Nanobody design against an Algoriphagus DUF3892 protein

This site posed a problem of mixed chemistry: a binder had to cover aromatic and aliphatic side chains while accommodating the acidic and basic groups around them. The target was a DUF3892 domain-containing protein from Algoriphagus, possibly a single domain of it, and the binder was a 125-residue nanobody. All structures and binding effects described here were computed, and none was measured.

Target sequence: MTRLRILCCKKFQDSEQKIEITQVGGVNARGEKWAISTKDAVHGIQNGDYEFYIVHEFQELEVLVSEDPEKHLFARGLGYLHNLLEDLPDCP

Starting nanobody: QVQLQESGGGLVQPGGSLRLSCAASGFTSSIKNMGWFRQAPGKEREFVAASYRIMDVTNYADSVKGRFTISTDNAKNTVYLQMNSLNSGDTAVYYCAADVKSDHLRYRPSDYDYWGQGTQVTVSS

In silico complex, binder last:
């Protein structure tokens, strides 16, 4: 199974709502930039087409799909309470 | 708007190798997935391999994993299927297909918009 590193994301926050990750992006093995919607990322993870990780404080963290009916991407750990994907830079 | 042409089929002995090519022309920048399918006489067209272009992610049918490799040459708008360790069960017409709408891998023939004419691969004892 292909493991892909997420390097960036697009975030949306309408007024007082929580931050929503709407897109994730990275660079493939050929050095080419990619970006896909959260919906497509969830679909690929659940189909077993690939898996994602991030690197935070020099540690790899697996990106998971939430159990909620509105499937969301998240990475948690290292003592943090928030979704660590939110700490990624915006995609260009 | 996309045209596909396969080549490289032929007759090969069991255990042999072939490399298929699929050249794309037309609106090739719209292609998101390239796939290989095959159809043996009296059987339905079945999935062999697919490549999602943007993330360079590939997957294979279980029957060909470890023996077949899909690869791409984006400068030539060409996708390849390297077929090694061929056996009689691999005898079929091989089709190249392109999907211009999906942002993930697609596995069913109905998921693909454009098709080549097919190239015959025959593995004979």

Numbering runs sequentially along each chain and follows no antibody scheme. At the start, the binder's CDR2 lay against target Leu4, Asn28, Arg30, Trp34, Ile36 and Tyr50, while CDR3 reached target Asp40, His43 and Asp49. Every swap was made in the binder, and each design was compared with the baseline, the best design up to that point.

Design 1. Swapping Ile54 to Ser, Met55 to Leu and His104 to Leu had a negative predicted effect. In CDR2, Ile54 had rested on target Trp34, and Met55 on target Leu4, Trp34, Ile36 and Tyr50; in CDR3, His104 had met target His43. The variant could not be placed reliably. Lost hydrophobic fit was plausible, but no single swap could be blamed.

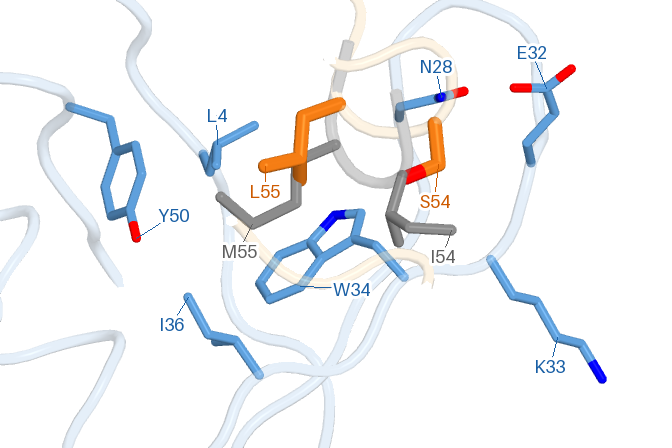
Met55 to Leu and Ile54 to Ser near target Leu4, Trp34 and Tyr50, with old side chains gray, new ones orange and target residues blue. Throughout, dashed lines are the polar contacts of just the one model drawn; a bond that most other predictions lack is treated as absent in the text.

Design 2. With Ile54 to Ser, Val57 to Ile and Asp103 to Glu, the modelled interface deteriorated, leaving no dependable pose. Serine offered less surface to target Trp34, isoleucine added bulk where Val57 met target Tyr50, and glutamate kept a negative charge near target Asp40. Any of these could have contributed.

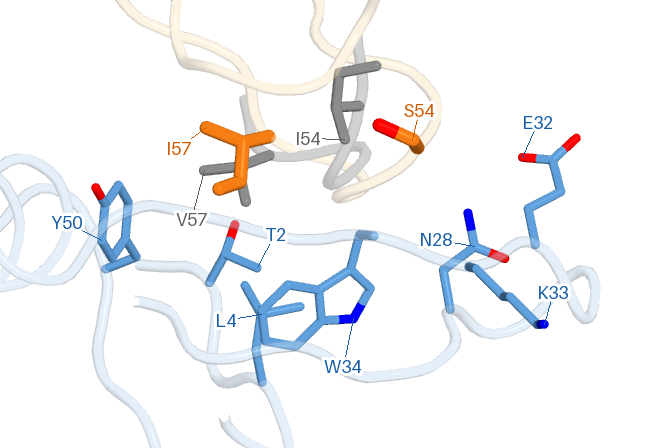
Ile54 to Ser and Val57 to Ile, with target Asn28, Trp34 and Tyr50.

Design 3. Asn59 to Asp, in CDR2, was computed to be unfavorable. Asn59 had only grazed target Asp49, and the variant's placement was uncertain. Repulsion between neighboring carboxylates was a likely explanation.

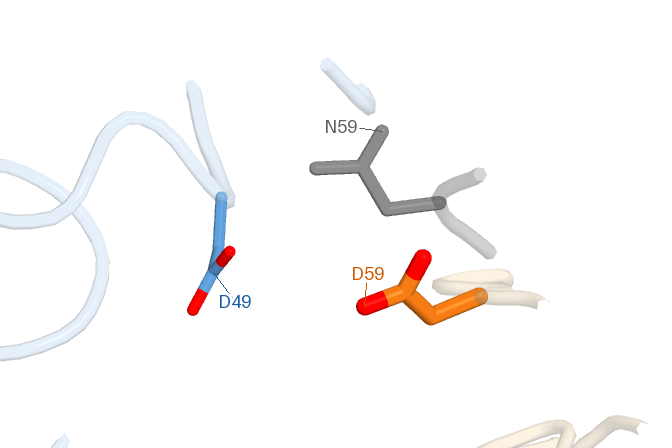
Asn59 to Asp beside target Asp49.

Design 4. Met55 to His was predicted to weaken binding. The flexible methionine had fitted among target Leu4, Trp34, Ile36 and Tyr50, whereas histidine gave no convincing complex. A rigid, polar ring probably suited this hydrophobic patch poorly. The starting sequence remained the baseline.

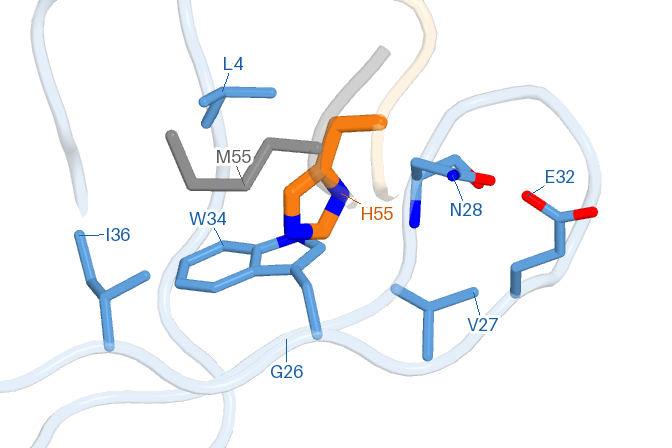
Met55 to His, laid onto the earlier pose, with target Leu4, Trp34 and Ile36.

Design 5. Ile54 to Pro together with Val57 to Ala improved the modelled interface. Pro54 kept the backbone hydrogen bond to target Asn28, though not the packing on target Trp34, and Ala57 still touched target Tyr50. Binder Asp56 gained a hydrogen bond to the backbone of target Ala29, and binder Thr58 bonded to target Thr2. A stiffer, less bulky CDR2 may have settled closer. Both swaps entered the baseline, their individual effects unresolved.

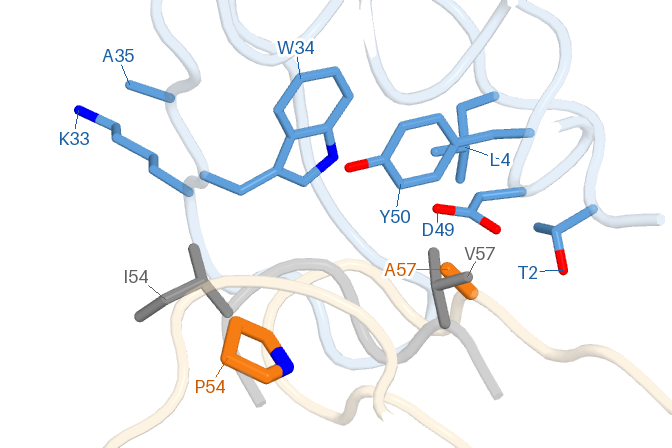
Val57 to Ala and Ile54 to Pro, with target Thr2, Trp34 and Tyr50.

Design 6. The predicted effect of Ala57 to Tyr, Asn59 to Lys and Leu105 to Gln was negative. Ala57 had sat against target Tyr50, Asn59 at the edge of target Gly48 and Asp49, and CDR3's Leu105 against that same Asp49. No trustworthy pose emerged. Crowding at 57 or added polarity at 105 may have outweighed any attraction between lysine and the acid.

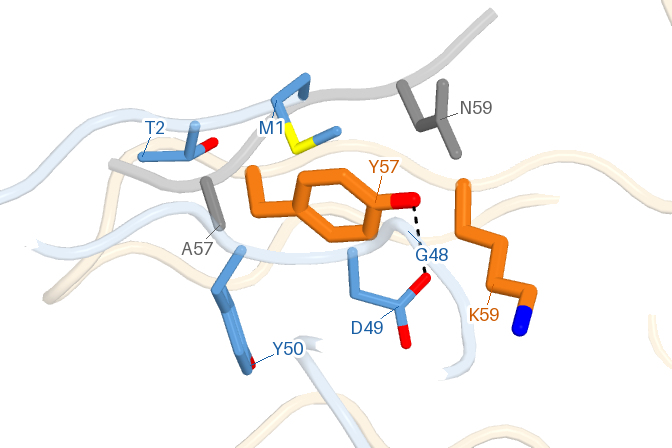
Ala57 to Tyr and Asn59 to Lys, with target Gly48, Asp49 and Tyr50.

Design 7. Asp56 to Leu, Thr58 to Leu and His104 to Ile were computed to be strongly unfavorable, and the binder's position became uncertain. Asp56 had formed a salt bridge with target Arg30 and bonded to the backbone of target Ala29, while Thr58 had bonded to target Thr2. His104 had only brushed target Tyr50. Leucine side chains can make neither salt bridges nor hydrogen bonds, which probably contributed.

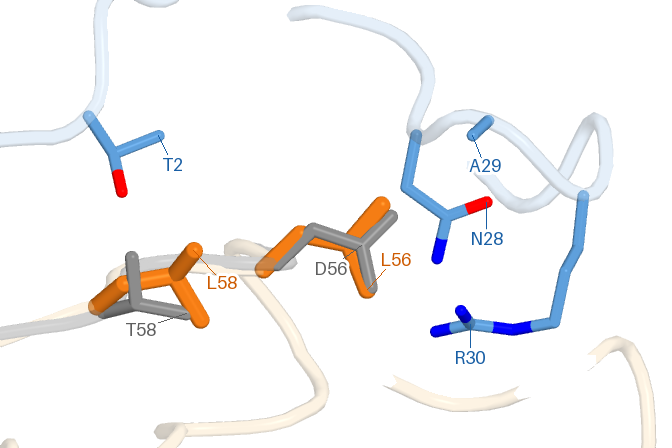
Asp56 to Leu and Thr58 to Leu, laid onto the earlier pose, with target Thr2, Ala29 and Arg30.

Design 8. After Arg53 to Tyr, in CDR2, the modelled interface deteriorated. Arg53 had made a backbone hydrogen bond to target Arg30, and the variant lacked a reliable pose. Tyrosine has the same backbone groups, so the contacts did not explain the result. Design 5 stayed the baseline.

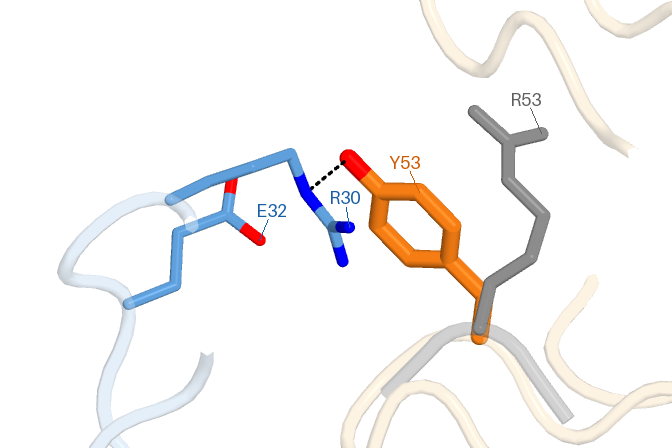
Arg53 to Tyr near target Arg30 and Glu32.

Design 9. Met34 to Arg, in CDR1, was predicted to strengthen binding. Neither residue contacted the target consistently, so the effect was presumably indirect. Binder Arg53 gained a salt bridge with target Glu32, and binder Asn59 and His104 gained hydrogen bonds to target Asp49 and Asp40, respectively. The bonds from Asp56 to target Ala29 and from Thr58 to target Thr2 were lost. Arg34 was carried forward.

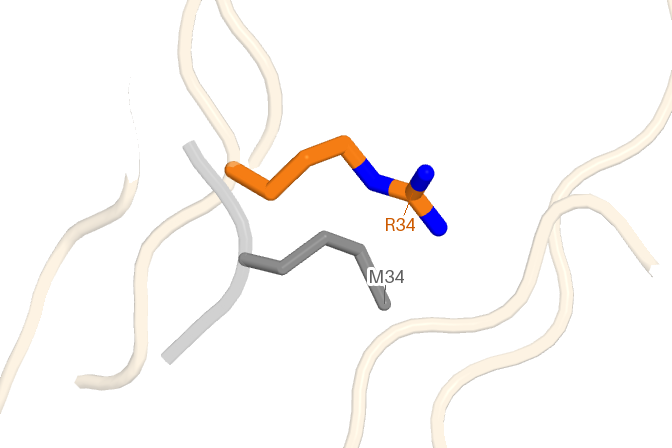
Met34 to Arg, with no target residue close enough to be drawn.

Design 10. Pro54 to Ser with Leu105 to His had a strongly negative predicted effect. Pro54 had bonded through its backbone to target Asn28; Leu105 had lain on target Asp49, its backbone bonded to target Tyr50. The variant could not be positioned with confidence, perhaps because CDR2 loosened, CDR3 lost aliphatic packing, or both.

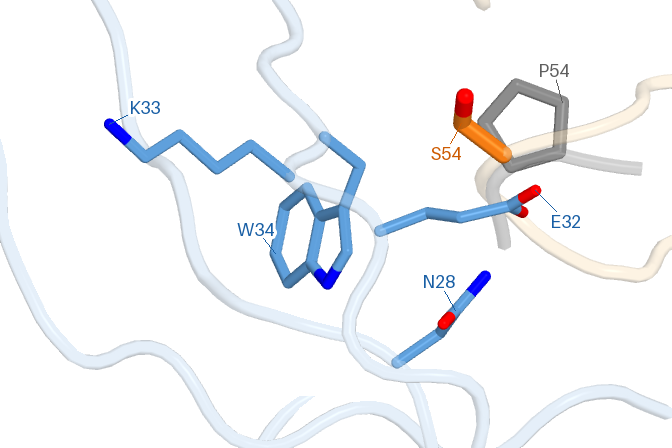
Pro54 to Ser, with target Asn28 and Trp34.

Design 11. Leu105 to Val was predicted to weaken binding greatly, and no credible pose remained. Valine is also hydrophobic, but shorter and branched next to the backbone. Leucine's reach and shape therefore seemed important for covering target Asp49 while its backbone bonded to target Tyr50.

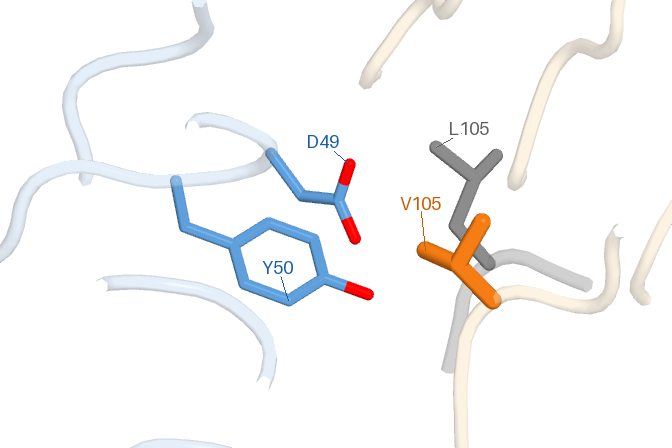
Leu105 to Val, laid onto the earlier pose, with target Asp49 and Tyr50.

Design 12. Asp103 to Asn, in CDR3, was computed to be unfavorable. A like-charge approach to target Asp40 became a hydrogen bond. Binder Asp56 exchanged a backbone bond to target Thr2 for contacts with target Asn28 and Ala29, and binder Thr58 bonded to Thr2. These seemingly helpful changes did not account for the outcome, and design 9 remained the baseline.

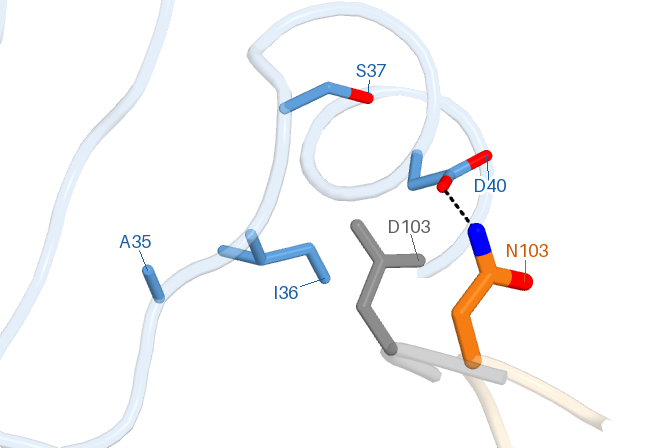
Asp103 to Asn, with target Ile36, Ser37 and Asp40.

Design 13. For Tyr52 to Phe, Arg53 to Tyr and Asp103 to Asn, the predicted effect was positive. Binder position 52, in CDR2, had no stable target contact before or after. Arg53 had paired with target Glu32 but also lay against the like-charged target Arg30; Tyr53 packed on Glu32 and hydrogen-bonded to it. Asn103 only skimmed target Asp40. Binder Thr58 gained bonds to target Thr2, while Asp56, Asn59 and His104 each lost a hydrogen bond.

Relief of charge repulsion may have helped, but Tyr53 and Asn103 had each been unfavorable alone, Tyr53 before Arg34 was present. The gain thus appeared to depend on context. All three swaps joined the baseline.

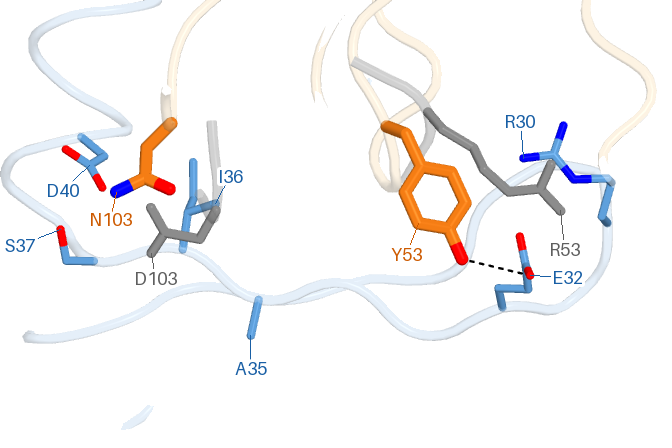
Arg53 to Tyr and Asp103 to Asn, with target Arg30, Glu32 and Asp40.

Design 14. With His104 to Asn, the modelled interface improved. Histidine had packed against Asp40 and His43 in the target's helix. Asparagine instead hydrogen-bonded to the Asp40 backbone and to target Tyr50, on which it also packed. Its compact amide, both a donor and an acceptor, apparently suited the space between helix and loop. This became the baseline.

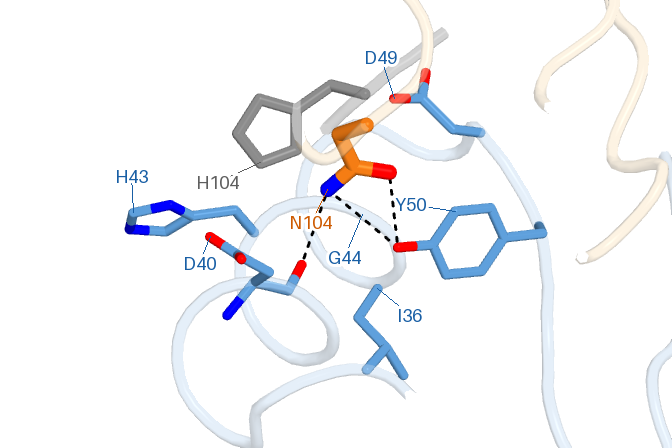
His104 to Asn among target Asp40, His43 and Tyr50.

Design 15. Tyr53 to His, Thr58 to Asn and Leu105 to Phe made the modelled interface deteriorate sharply, with no secure placement. These positions had engaged target Glu32, Thr2 and Asp49, respectively. Histidine may have fallen short of Glu32, or phenylalanine may have been too bulky, but the causes could not be separated.

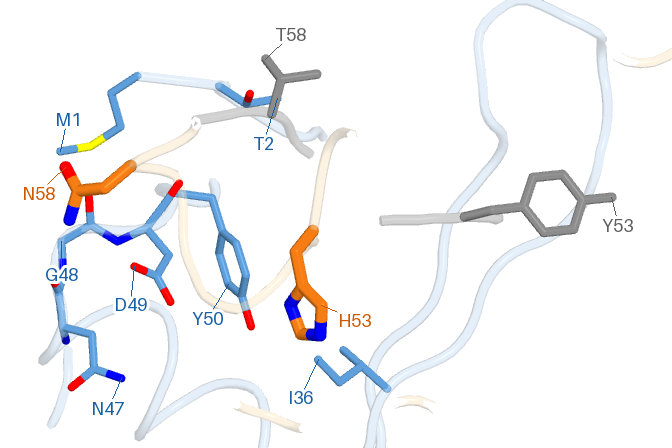
Tyr53 to His and Thr58 to Asn, laid onto the earlier pose, with target Thr2, Asp49 and Tyr50.

Design 16. Ala57 to Trp was computed to be highly unfavorable. Alanine's methyl group had fitted against target Tyr50, whereas the indole yielded no reliable complex. Limited room was the likely reason, consistent with the designs carrying Ile or Tyr here.

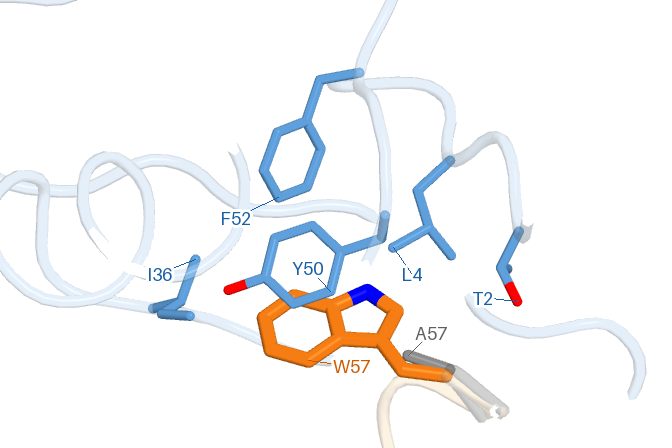
Ala57 to Trp, laid onto the earlier pose, with target Leu4, Tyr50 and Phe52.

Design 17. Leu105 to Gly was predicted to weaken binding substantially. Glycine gave up the packing on target Asp49 and only grazed target His43 and Asn47. The pose shifted: binder Phe52 met target Asp49 and Tyr50, and Pro54 met target Ile36, but Tyr53 left target Glu32 and Met55 left target Phe52. Leucine had apparently helped orient the whole binder.

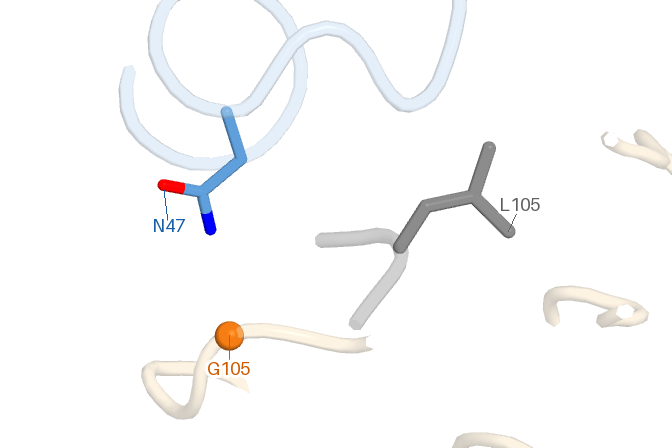
Leu105 to Gly near target Asn47, with the old binder laid onto the new pose.

Design 18. The predicted effect of Pro54 to Gln, Asn103 to Arg and Asn104 to Glu was strongly negative, and the pose was left unresolved. Pro54 had engaged target Asn28 and Trp34, Asn103 had lightly touched target Ile36 and Asp40, and Asn104 had bonded to target Asp40 and Tyr50. Losing proline's rigidity, adding arginine's bulk or placing glutamate near target acids could each have contributed.

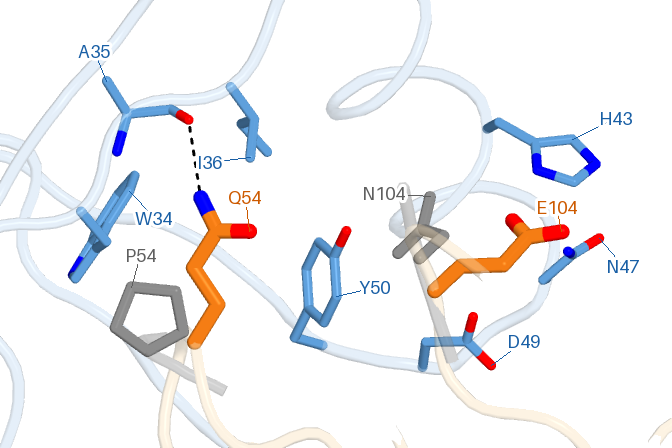
Asn104 to Glu and Pro54 to Gln, with target Trp34, Asp49 and Tyr50.

Design 14 was the best overall, with a confidently modelled interface and much stronger predicted binding than the start. It carried Met34 to Arg, Tyr52 to Phe, Arg53 to Tyr, Ile54 to Pro, Val57 to Ala, Asp103 to Asn and His104 to Asn.

Final nanobody: QVQLQESGGGLVQPGGSLRLSCAASGFTSSIKNRGWFRQAPGKEREFVAASFYPMDATNYADSVKGRFTISTDNAKNTVYLQMNSLNSGDTAVYYCAADVKSNNLRYRPSDYDYWGQGTQVTVSS

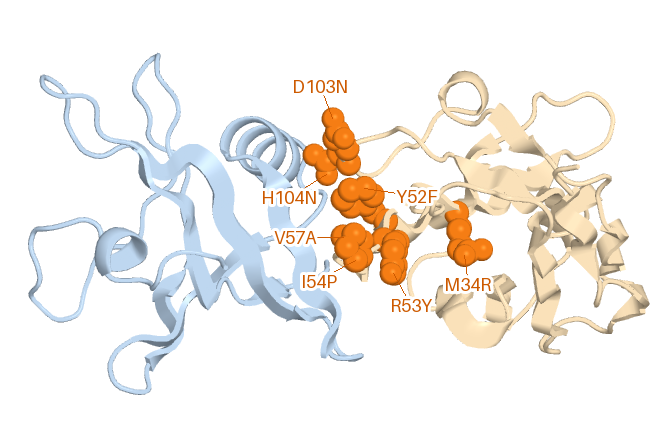
The whole final complex, with the target pale blue, the binder pale orange and side chains that differ from the start as orange spheres.

In CDR2, the predictions favored a flexible hydrophobic Met55 on target Leu4, Trp34, Ile36, Tyr50 and Phe52, flanked by Pro54 at target Asn28 and Trp34 and a small residue at 57 against target Tyr50. Polar contacts bordered this core: Tyr53 with target Glu32, Asp56 with target Arg30, and the Thr58 backbone with target Thr2. In CDR3, they favored a small neutral amide at 104 and leucine at 105, with binder Tyr107 hydrogen-bonded to target Asp49. Binder Arg34 seemed to help indirectly, while Phe52, Tyr53 and Asn103 were supported only as a set.

The predictions argued against a polar ring at binder position 55, bulk at 57, an acid at 59 and a shorter side chain at 105. Less certainly, since these swaps came only in combinations, they also disfavored serine at 54 and hydrophobic replacements at 56, 58 and 104.